# Side-chain substitutions in a minibinder against Spt4

The target is transcription elongation factor Spt4 from Thermoprotei.

Target sequence: MDRGKPEEGEGPCQGERKVSKRTSARFKCCLKCKALLPNQANICPNCKSSEFTTDWSGIVIVFDPENSAIAKTLNLTKPGRYAIRCK

Starting binder sequence: QINIKDFRLTDISFEEDEDGNEYYVFYFVPKNKSKKYDLAKIAFRAKDIYKSTGIAKFYKKDKNGKLILEFEQERKFSELQ

Predicted structure:
């Protein structure tokens, strides 16, 4: 029963689910570009949108979007901090 | 033998397992497309990450584009500097 032990460097898919409540309370997600912003932000600095949601999960920090499979899948073109799922 | 310096960091994700343990997962691609692997990743416990050891996993895409784990190597977080 060692599959749940994280000391071997495994990153299970379920990590995204536990980010939802506490981290969502500190950050909101731009609905247009998925950027994570502090809750007091009124304008997304990435895309200038004012449409945000607190219904997001998963965090990815993208350094090199041109060579990132994650960024291609999420349609992210700029470096930054993004939600993996943003509704 | 694989040198992580031949790879470029592209992303960091924050993940949590089913027991509540938190990890930073680092994703890498080769700097030169002629290398044997297409993707590497390594997860470290977020708690006390500077002393953490993770398993670097190196993947190669098959002809269908699926990532196949080809090699594993233990690495300390301090070695990614």
């Amino acid at each position: 029963m060692d599959r749940g032990k994280p000391e071997e460097g495994e990153g299970p898919c379920q990590g995204e689910r536990k980010v939802s409540k506490r981290t969502s309370a500190r950050f909101k997600c731009c609905l247009k570009c998925k950027a994570l912003l502090p809750n007091q932000a009124n304008i997304c600095p990435n895309c200038k949108s004012s449409e945000f949601t607190t219904d997001w999960s998963g965090i990815v920090i993208v350094f090199d979007p041109e060579n990132s499979a994650i960024a291609k899948t999420l349609n992210l073109t700029k470096p930054g901090r993004y939600a993996i799922r943003c509704k | 033998q694989i040198n992580i310096k031949d790879f470029r960091l592209t992303d960091i994700s924050f993940e949590e397992d089913e027991d509540g343990n938190e990890y930073y997962v680092f994703y890498f691609v080769p700097k030169n497309k002629s290398k044997k692997y297409d993707l590497a990743k390594i997860a470290f416990r977020a708690k006390d990450i500077y002393k953490s050891t993770g398993i670097a996993k190196f993947y190669k895409k098959d002809k269908n584009g699926k990532l196949i784990l080809e090699f594993e190597q233990e690495r300390k977080f301090s070695e990614l500097q």

Every structure and effect described here comes from computational prediction, without laboratory measurement.

## 1. Binder positions 12 and 48

Within the binder, changing Ile12 to Ala and Asp48 to Lys decreases predicted affinity. In the starting design, which is the first template, Ile12 lies in strand 1, hydrogen-bonds backbone to backbone with target Ile61 and packs against target Phe63. Asp48, in a loop, has no steady contact. The variant cannot be placed reliably, plausibly because alanine offers too little hydrophobic surface, and the template stays.

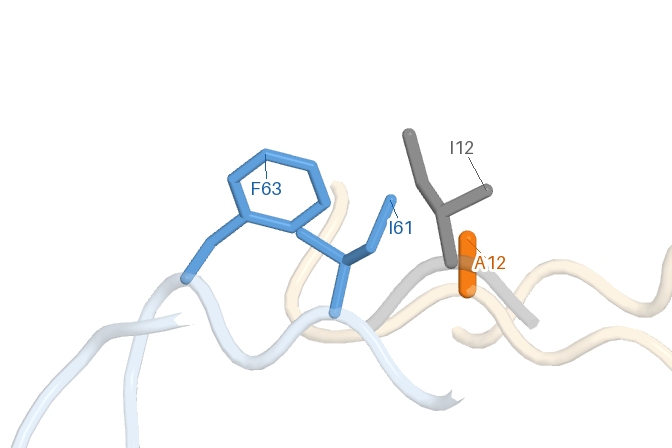
Ile12 to Ala beside target Ile61 and Phe63, with the old side chain gray, the new one orange and target residues blue. Dashes in these pictures mark polar contacts in a single prediction; the description keeps to bonds found in a majority of the models.

## 2. Binder positions 12 and 16

With Ile12 to Leu and Glu16 to Ser, the binder's predicted hold is weaker. Glu16 only grazes target Lys18 and Val19 in the template, and the variant's placement is uncertain. Leucine matches isoleucine in size, so position 12 may also need the β-branched shape that suits strands, although neither design tests it alone.

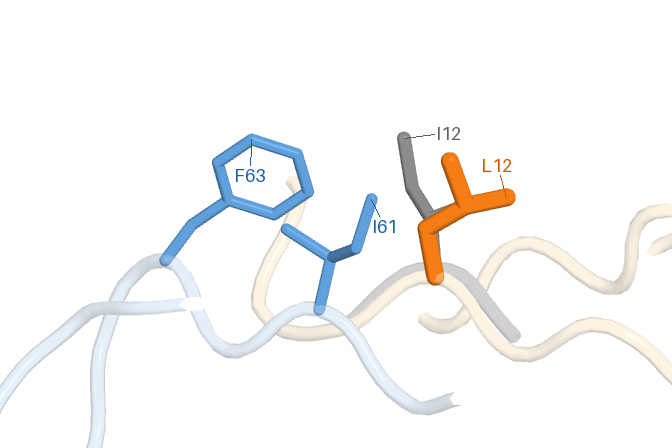
Ile12 to Leu beside target Ile61 and Phe63.

## 3. Binder positions 19 and 45

If we introduce Asp19 to Glu and Arg45 to Gln, predicted binding stays about the same. Loop position 19 has no steady contact in either form, while position 45, in strand 3, loses a faint touch on target Glu7. The pose moves, but both positions appear peripheral, and neither substitution is kept.

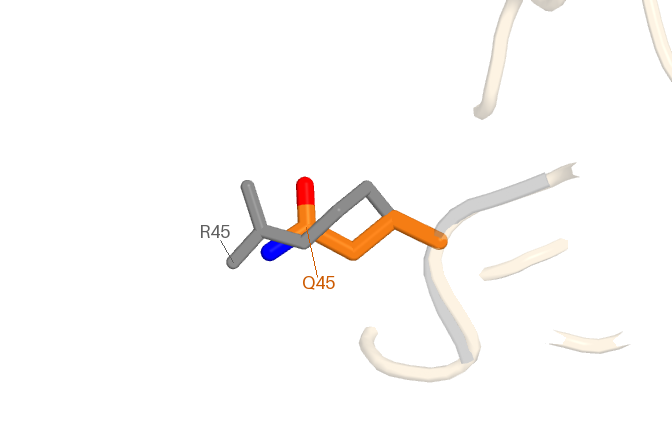
Arg45 to Gln, with the old binder laid onto the new pose and no target residue near enough to draw.

## 4. Binder position 13

The Ser13 to Ala variant shows better predicted binding. Serine rests against target Val60, whereas alanine lightly touches both Ile59 and Val60. The pose shifts, and binder Phe14 gains packing against target Ile61. A methyl group probably suits these nonpolar neighbors better than a side chain bearing a hydroxyl. This design becomes the template.

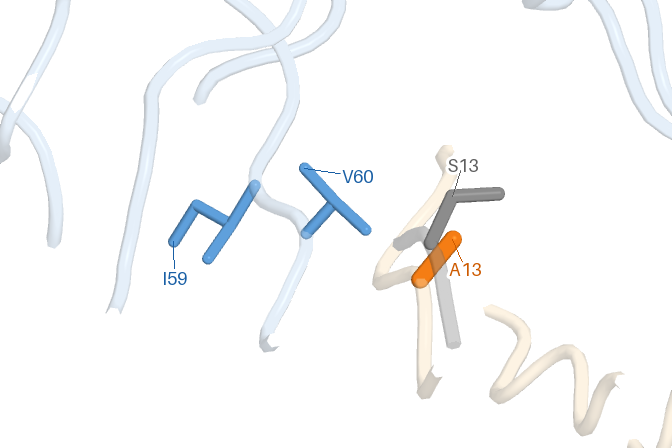
Ser13 to Ala beside target Ile59 and Val60.

## 5. Binder position 11

Asp11 to Glu points to a large loss of predicted affinity. Asp11, in strand 1, hydrogen-bonds to target Ser68 and packs against target Ile70, but with glutamate no dependable pose emerges. Since the charge is unchanged, the extra methylene probably carries the side chain beyond a good fit at Ser68. The template is retained.

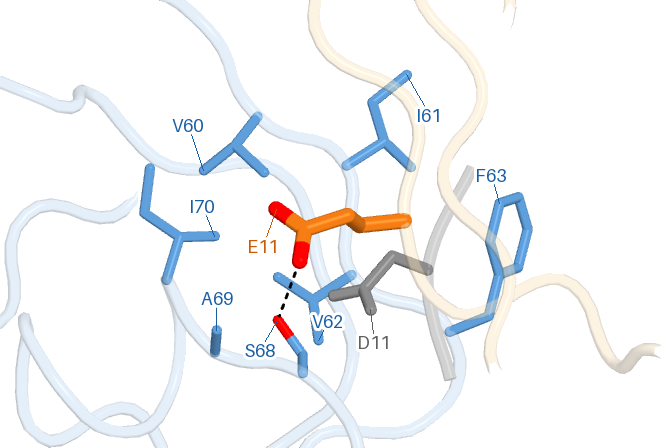
Asp11 to Glu near target Val62, Ser68 and Ile70.

## 6. Binder positions 11 and 15

Introducing Asp11 to Glu with Glu15 to Trp greatly decreases predicted affinity. Glu15 merely brushes target Pro12 in the template, and the variant again has no reliable placement. Glutamate at position 11 suffices for such a loss, so we learn only that tryptophan does not compensate.

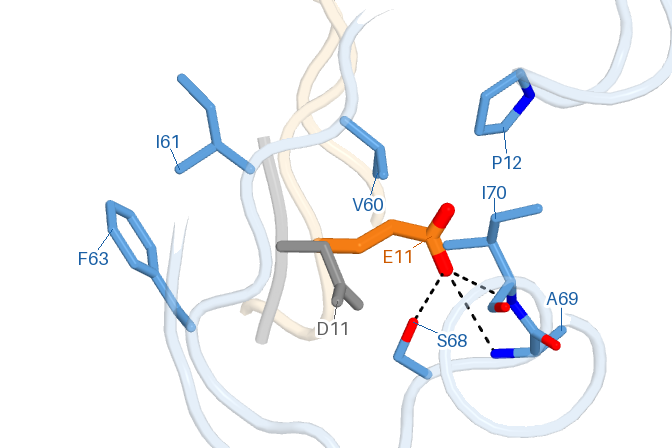
Asp11 to Glu near target Ser68 and Ile70, with Pro12 also drawn.

## 7. Binder positions 3 and 11

Changing Asn3 to Ser and Asp11 to Glu sharply lowers the binder's predicted affinity. Asn3 lies in a loop with no lasting target contact. The pose is once more uncertain, most simply explained by the disturbed fit at target Ser68. The template keeps Asp11.

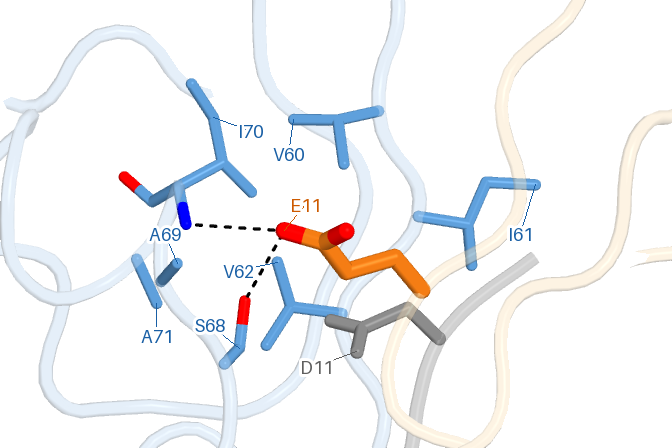
Asp11 to Glu near target Ser68, Ala69 and Ile70.

## 8. Binder positions 13 and 23

In the variant with Ala13 to Glu and Tyr23 to Phe, the modelled hold is much weaker. Position 23, in strand 2, has no steady contact before or after. In a shifted pose, Glu13 skims target Ile59, Val60 and now Ile84. A carboxylate among these hydrophobic residues is the likelier cause, and both substitutions are discarded.

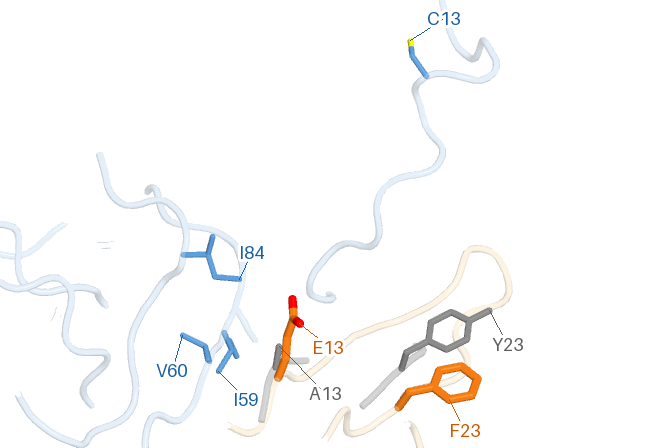
Ala13 to Glu and Tyr23 to Phe, with target Ile59, Val60 and Ile84.

## 9. Binder positions 11 and 14

If we introduce Asp11 to Ser and Phe14 to Tyr, we see tighter predicted binding. Ser11 keeps the hydrogen bond to target Ser68 but gives up packing on Ile70. Tyr14 keeps the backbone bond to target Ile59, though phenylalanine's packing on Ile59 and Ile61 is absent from the shifted pose. These contacts do not explain the gain, and neither substitution can be credited alone. Both enter the template.

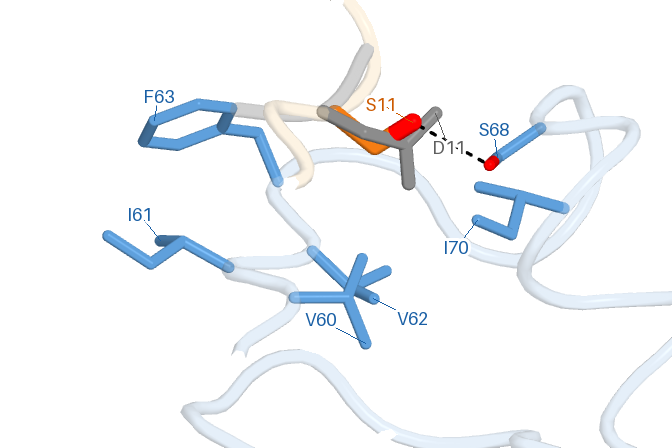
Asp11 to Ser near target Val62, Ser68 and Ile70.

## 10. Binder positions 11 and 73

The variant with Ser11 to Glu and Gln73 to Glu shows far poorer predicted binding. Gln73, in strand 5, has no steady contact, whereas Ser11 bonds to target Ser68. No trustworthy pose remains, consistent with position 11 needing a short polar side chain. The template is unchanged.

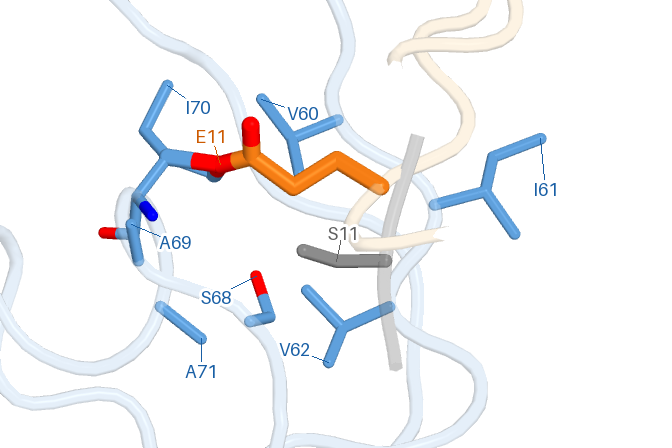
Ser11 to Glu near target Val62, Ser68 and Ile70.

## 11. Binder positions 16 and 56

Glu16 to Met together with Ala56 to Gly signals a gain in predicted affinity. Neither position 16, in strand 1, nor position 56, in strand 4, holds a steady target contact before or after. The contacts therefore leave the gain unexplained, and any effect may be indirect. This design becomes the template.

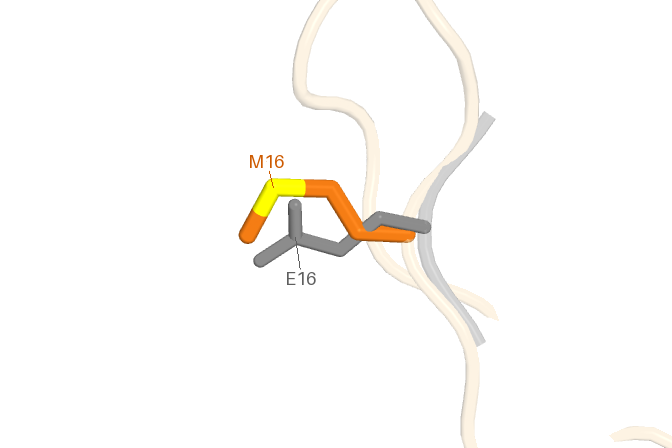
Glu16 to Met, with no target residue near enough to draw.

## 12. Binder position 13

Introducing Ala13 to Tyr greatly decreases predicted affinity. In the present template, Ala13 packs against target Val60. Tyrosine instead meets target Ile70 and Ile84, the pose shifts, and binder Glu15 loses both its packing on target Ile84 and its salt bridge to target Arg85. The ring seems too bulky to fit without displacing neighboring contacts, so alanine stays.

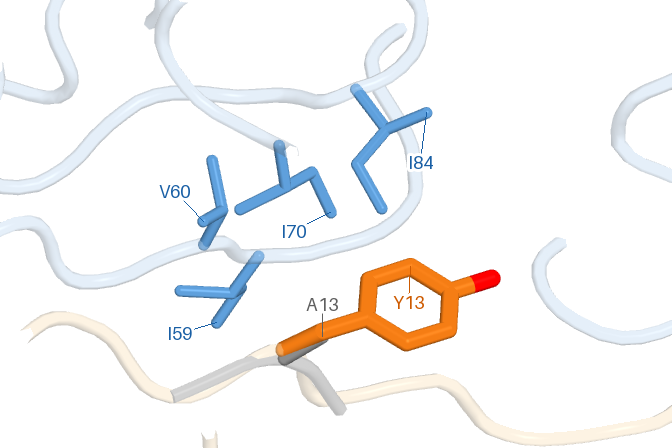
Ala13 to Tyr near target Val60, Ile70 and Ile84, with the old binder laid onto the new pose.

## 13. Binder positions 8 and 11

Within the binder, Arg8 to Met and Ser11 to Tyr markedly reduce predicted affinity. Methionine cannot reproduce the salt bridge from Arg8, in strand 1, to target Asp64, and tyrosine is probably too long to replace serine at target Ser68. Either could explain the lack of a reliable pose, and neither is kept.

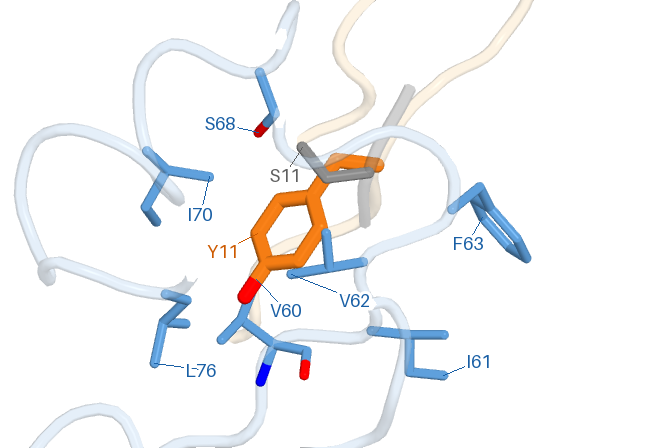
Ser11 to Tyr near target Val62, Ser68 and Ile70, with the variant laid onto the template's pose.

## 14. Binder positions 10 and 11

With Thr10 to Leu and Ser11 to Met, the predicted hold is far weaker. Thr10 makes backbone hydrogen bonds with target Phe63 and Asp64 and packs against target Asp64, Asn67 and Ser68. The variant has no dependable placement. Two larger, nonpolar side chains probably fit this polar loop poorly, and the template stands.

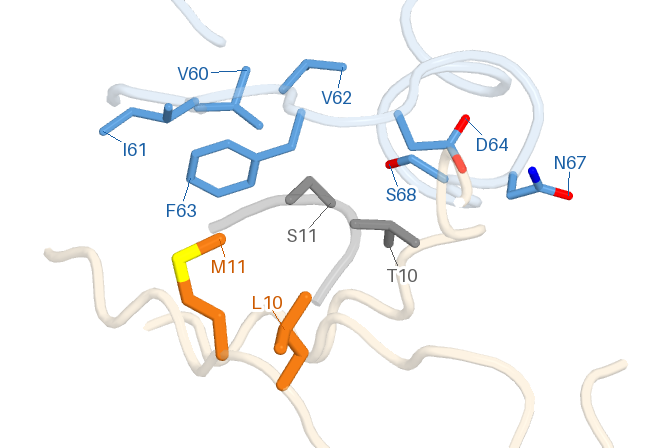
Thr10 to Leu and Ser11 to Met near target Asp64, Asn67 and Ser68, with the variant laid onto the template's pose.

## 15. Binder positions 9 and 13

If we introduce Leu9 to Phe and Ala13 to Arg, we expect much looser binding. In the template, Leu9 in strand 1 packs against target Phe63, and Ala13 against target Val60. The variant's pose is uncertain. Arginine brings bulk and charge to a small nonpolar site, although the new ring may also contribute. Both are set aside.

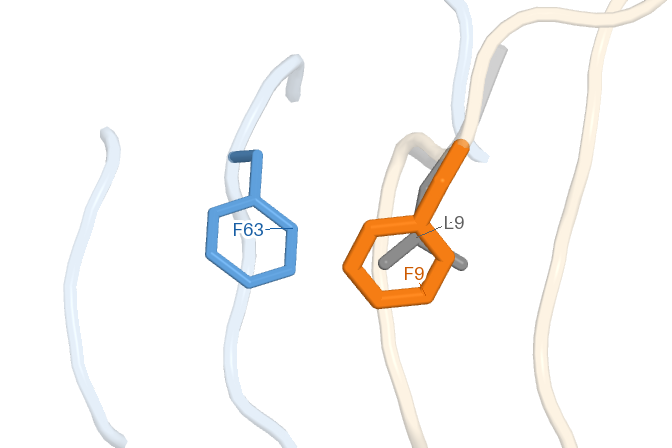
Leu9 to Phe beside target Phe63, with the variant laid onto the template's pose.

## 16. Binder positions 10 and 15

The variant with Thr10 to Arg and Glu15 to Arg shows far poorer predicted binding and no reliable pose. Arg10 may crowd the target loop around Asn67 and Ser68, while Arg15 replaces the partner of target Arg85 with a like charge. The two effects cannot be separated, and the template stays.

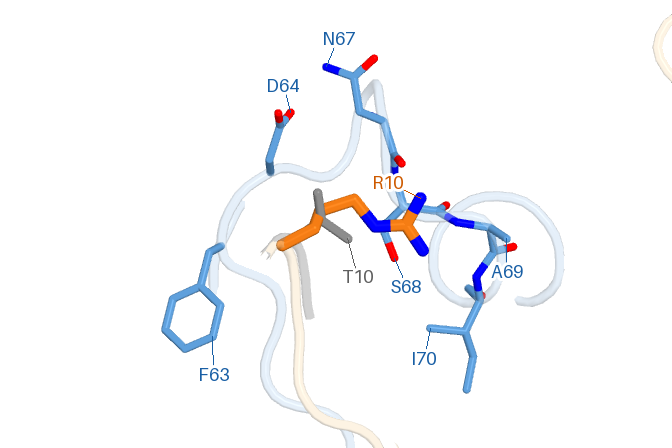
Thr10 to Arg near target Asp64, Asn67 and Ser68, with the variant laid onto the template's pose.

## 17. Binder positions 13 and 27

Ala13 to Lys with Tyr27 to Trp indicates a large drop in predicted affinity. Tyr27, in strand 2, packs against target Ile70, but the variant cannot be positioned with confidence. Lysine likely fits poorly beside target Val60, so tolerance of tryptophan remains unknown. Neither substitution is retained.

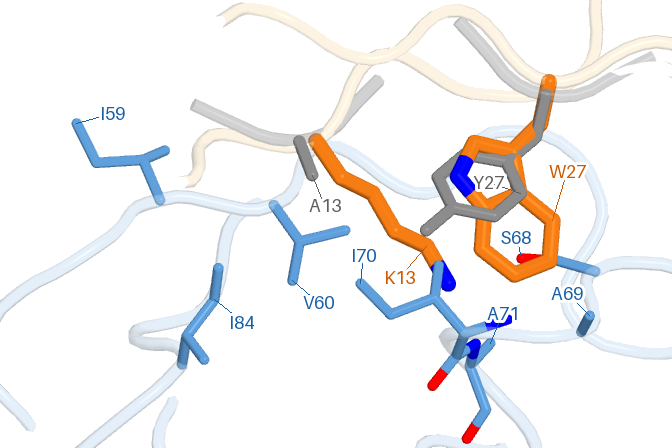
Ala13 to Lys and Tyr27 to Trp near target Val60 and Ile70, with the variant laid onto the template's pose.

## 18. Binder positions 9 and 13

Introducing Leu9 to His and Ala13 to Gly strongly decreases predicted affinity and leaves the pose uncertain. Histidine offers target Phe63 a more polar partner, while glycine removes the methyl group facing target Val60 and may loosen the strand. Smallness alone may not suffice at position 13, though either substitution could be responsible. The template is unchanged.

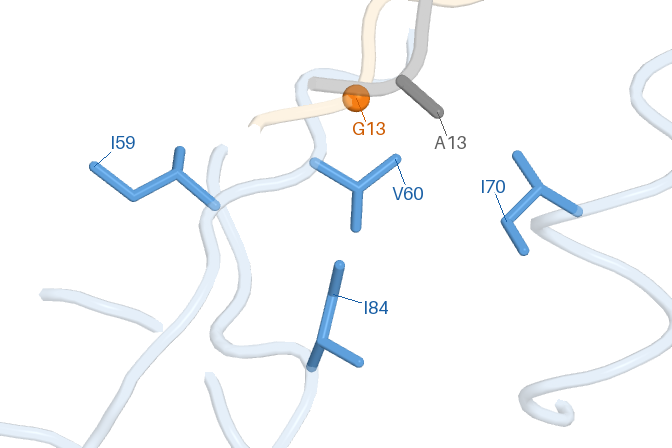
Ala13 to Gly near target Ile59, Val60 and Ile84.

## 19. Binder positions 9 and 29

Changing Leu9 to Tyr and Val29 to Ala greatly lowers the binder's predicted affinity. Tyr9 still packs against target Phe63, but position 29, in strand 2, goes from packing on target Asn67 to grazing it. The pose shifts, and binder Ser11 gains contact with target Val62. The larger ring or the reduced packing may be responsible, and neither substitution is kept.

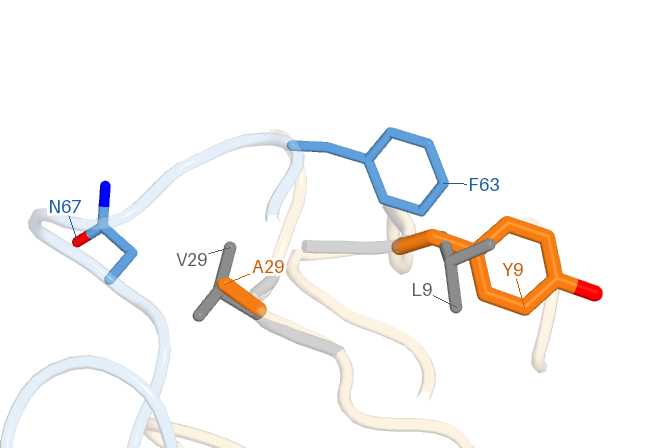
Leu9 to Tyr and Val29 to Ala beside target Phe63 and Asn67, with the old binder laid onto the new pose.

## The final design and what Spt4 favors

Design 11 is the best overall, with a confidently modelled interface and far better predicted binding than the start. It carries Asp11 to Ser, Ser13 to Ala, Phe14 to Tyr, Glu16 to Met and Ala56 to Gly.

Final binder sequence: QINIKDFRLTSIAYEMDEDGNEYYVFYFVPKNKSKKYDLAKIAFRAKDIYKSTGIGKFYKKDKNGKLILEFEQERKFSELQ

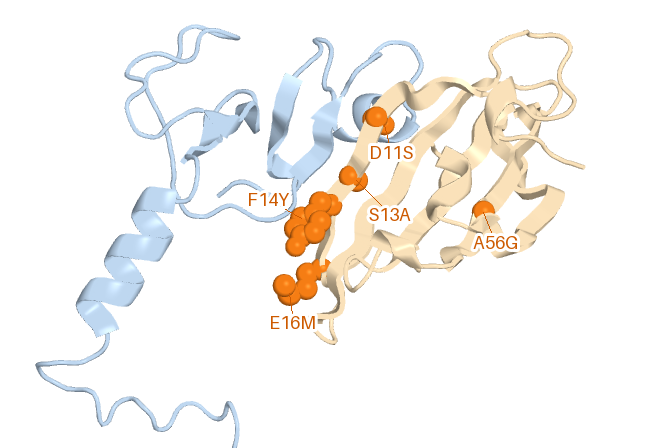
The final complex, with the target pale blue, the binder pale orange and side chains that differ from the start as orange spheres.

The predictions favor a binder strand paired with the target's segment from Ile59 to Asp64, through backbone hydrogen bonds from binder Thr10, Ile12 and Tyr14. Salt bridges flank this pairing, from binder Arg8 to target Asp64 and from binder Glu15 to target Arg85. Binder Leu9 and Ile12 cover target Phe63, while binder Tyr27, Val29 and Leu39 pack against target Ile70, Asn67 and Ala69, respectively.

The clearest predicted preferences are for a short polar side chain at binder position 11, able to bond to target Ser68, and a small nonpolar one at position 13, beside target Val60. Glutamate at 11 and tyrosine at 13 are each unfavorable on their own. With less certainty, because the evidence comes from paired substitutions, the predictions favor keeping both salt bridges, leucine at 9, compact threonine at 10 and isoleucine at 12, and avoiding rings at 9, other long side chains at 10 and 11, and charge or glycine at 13.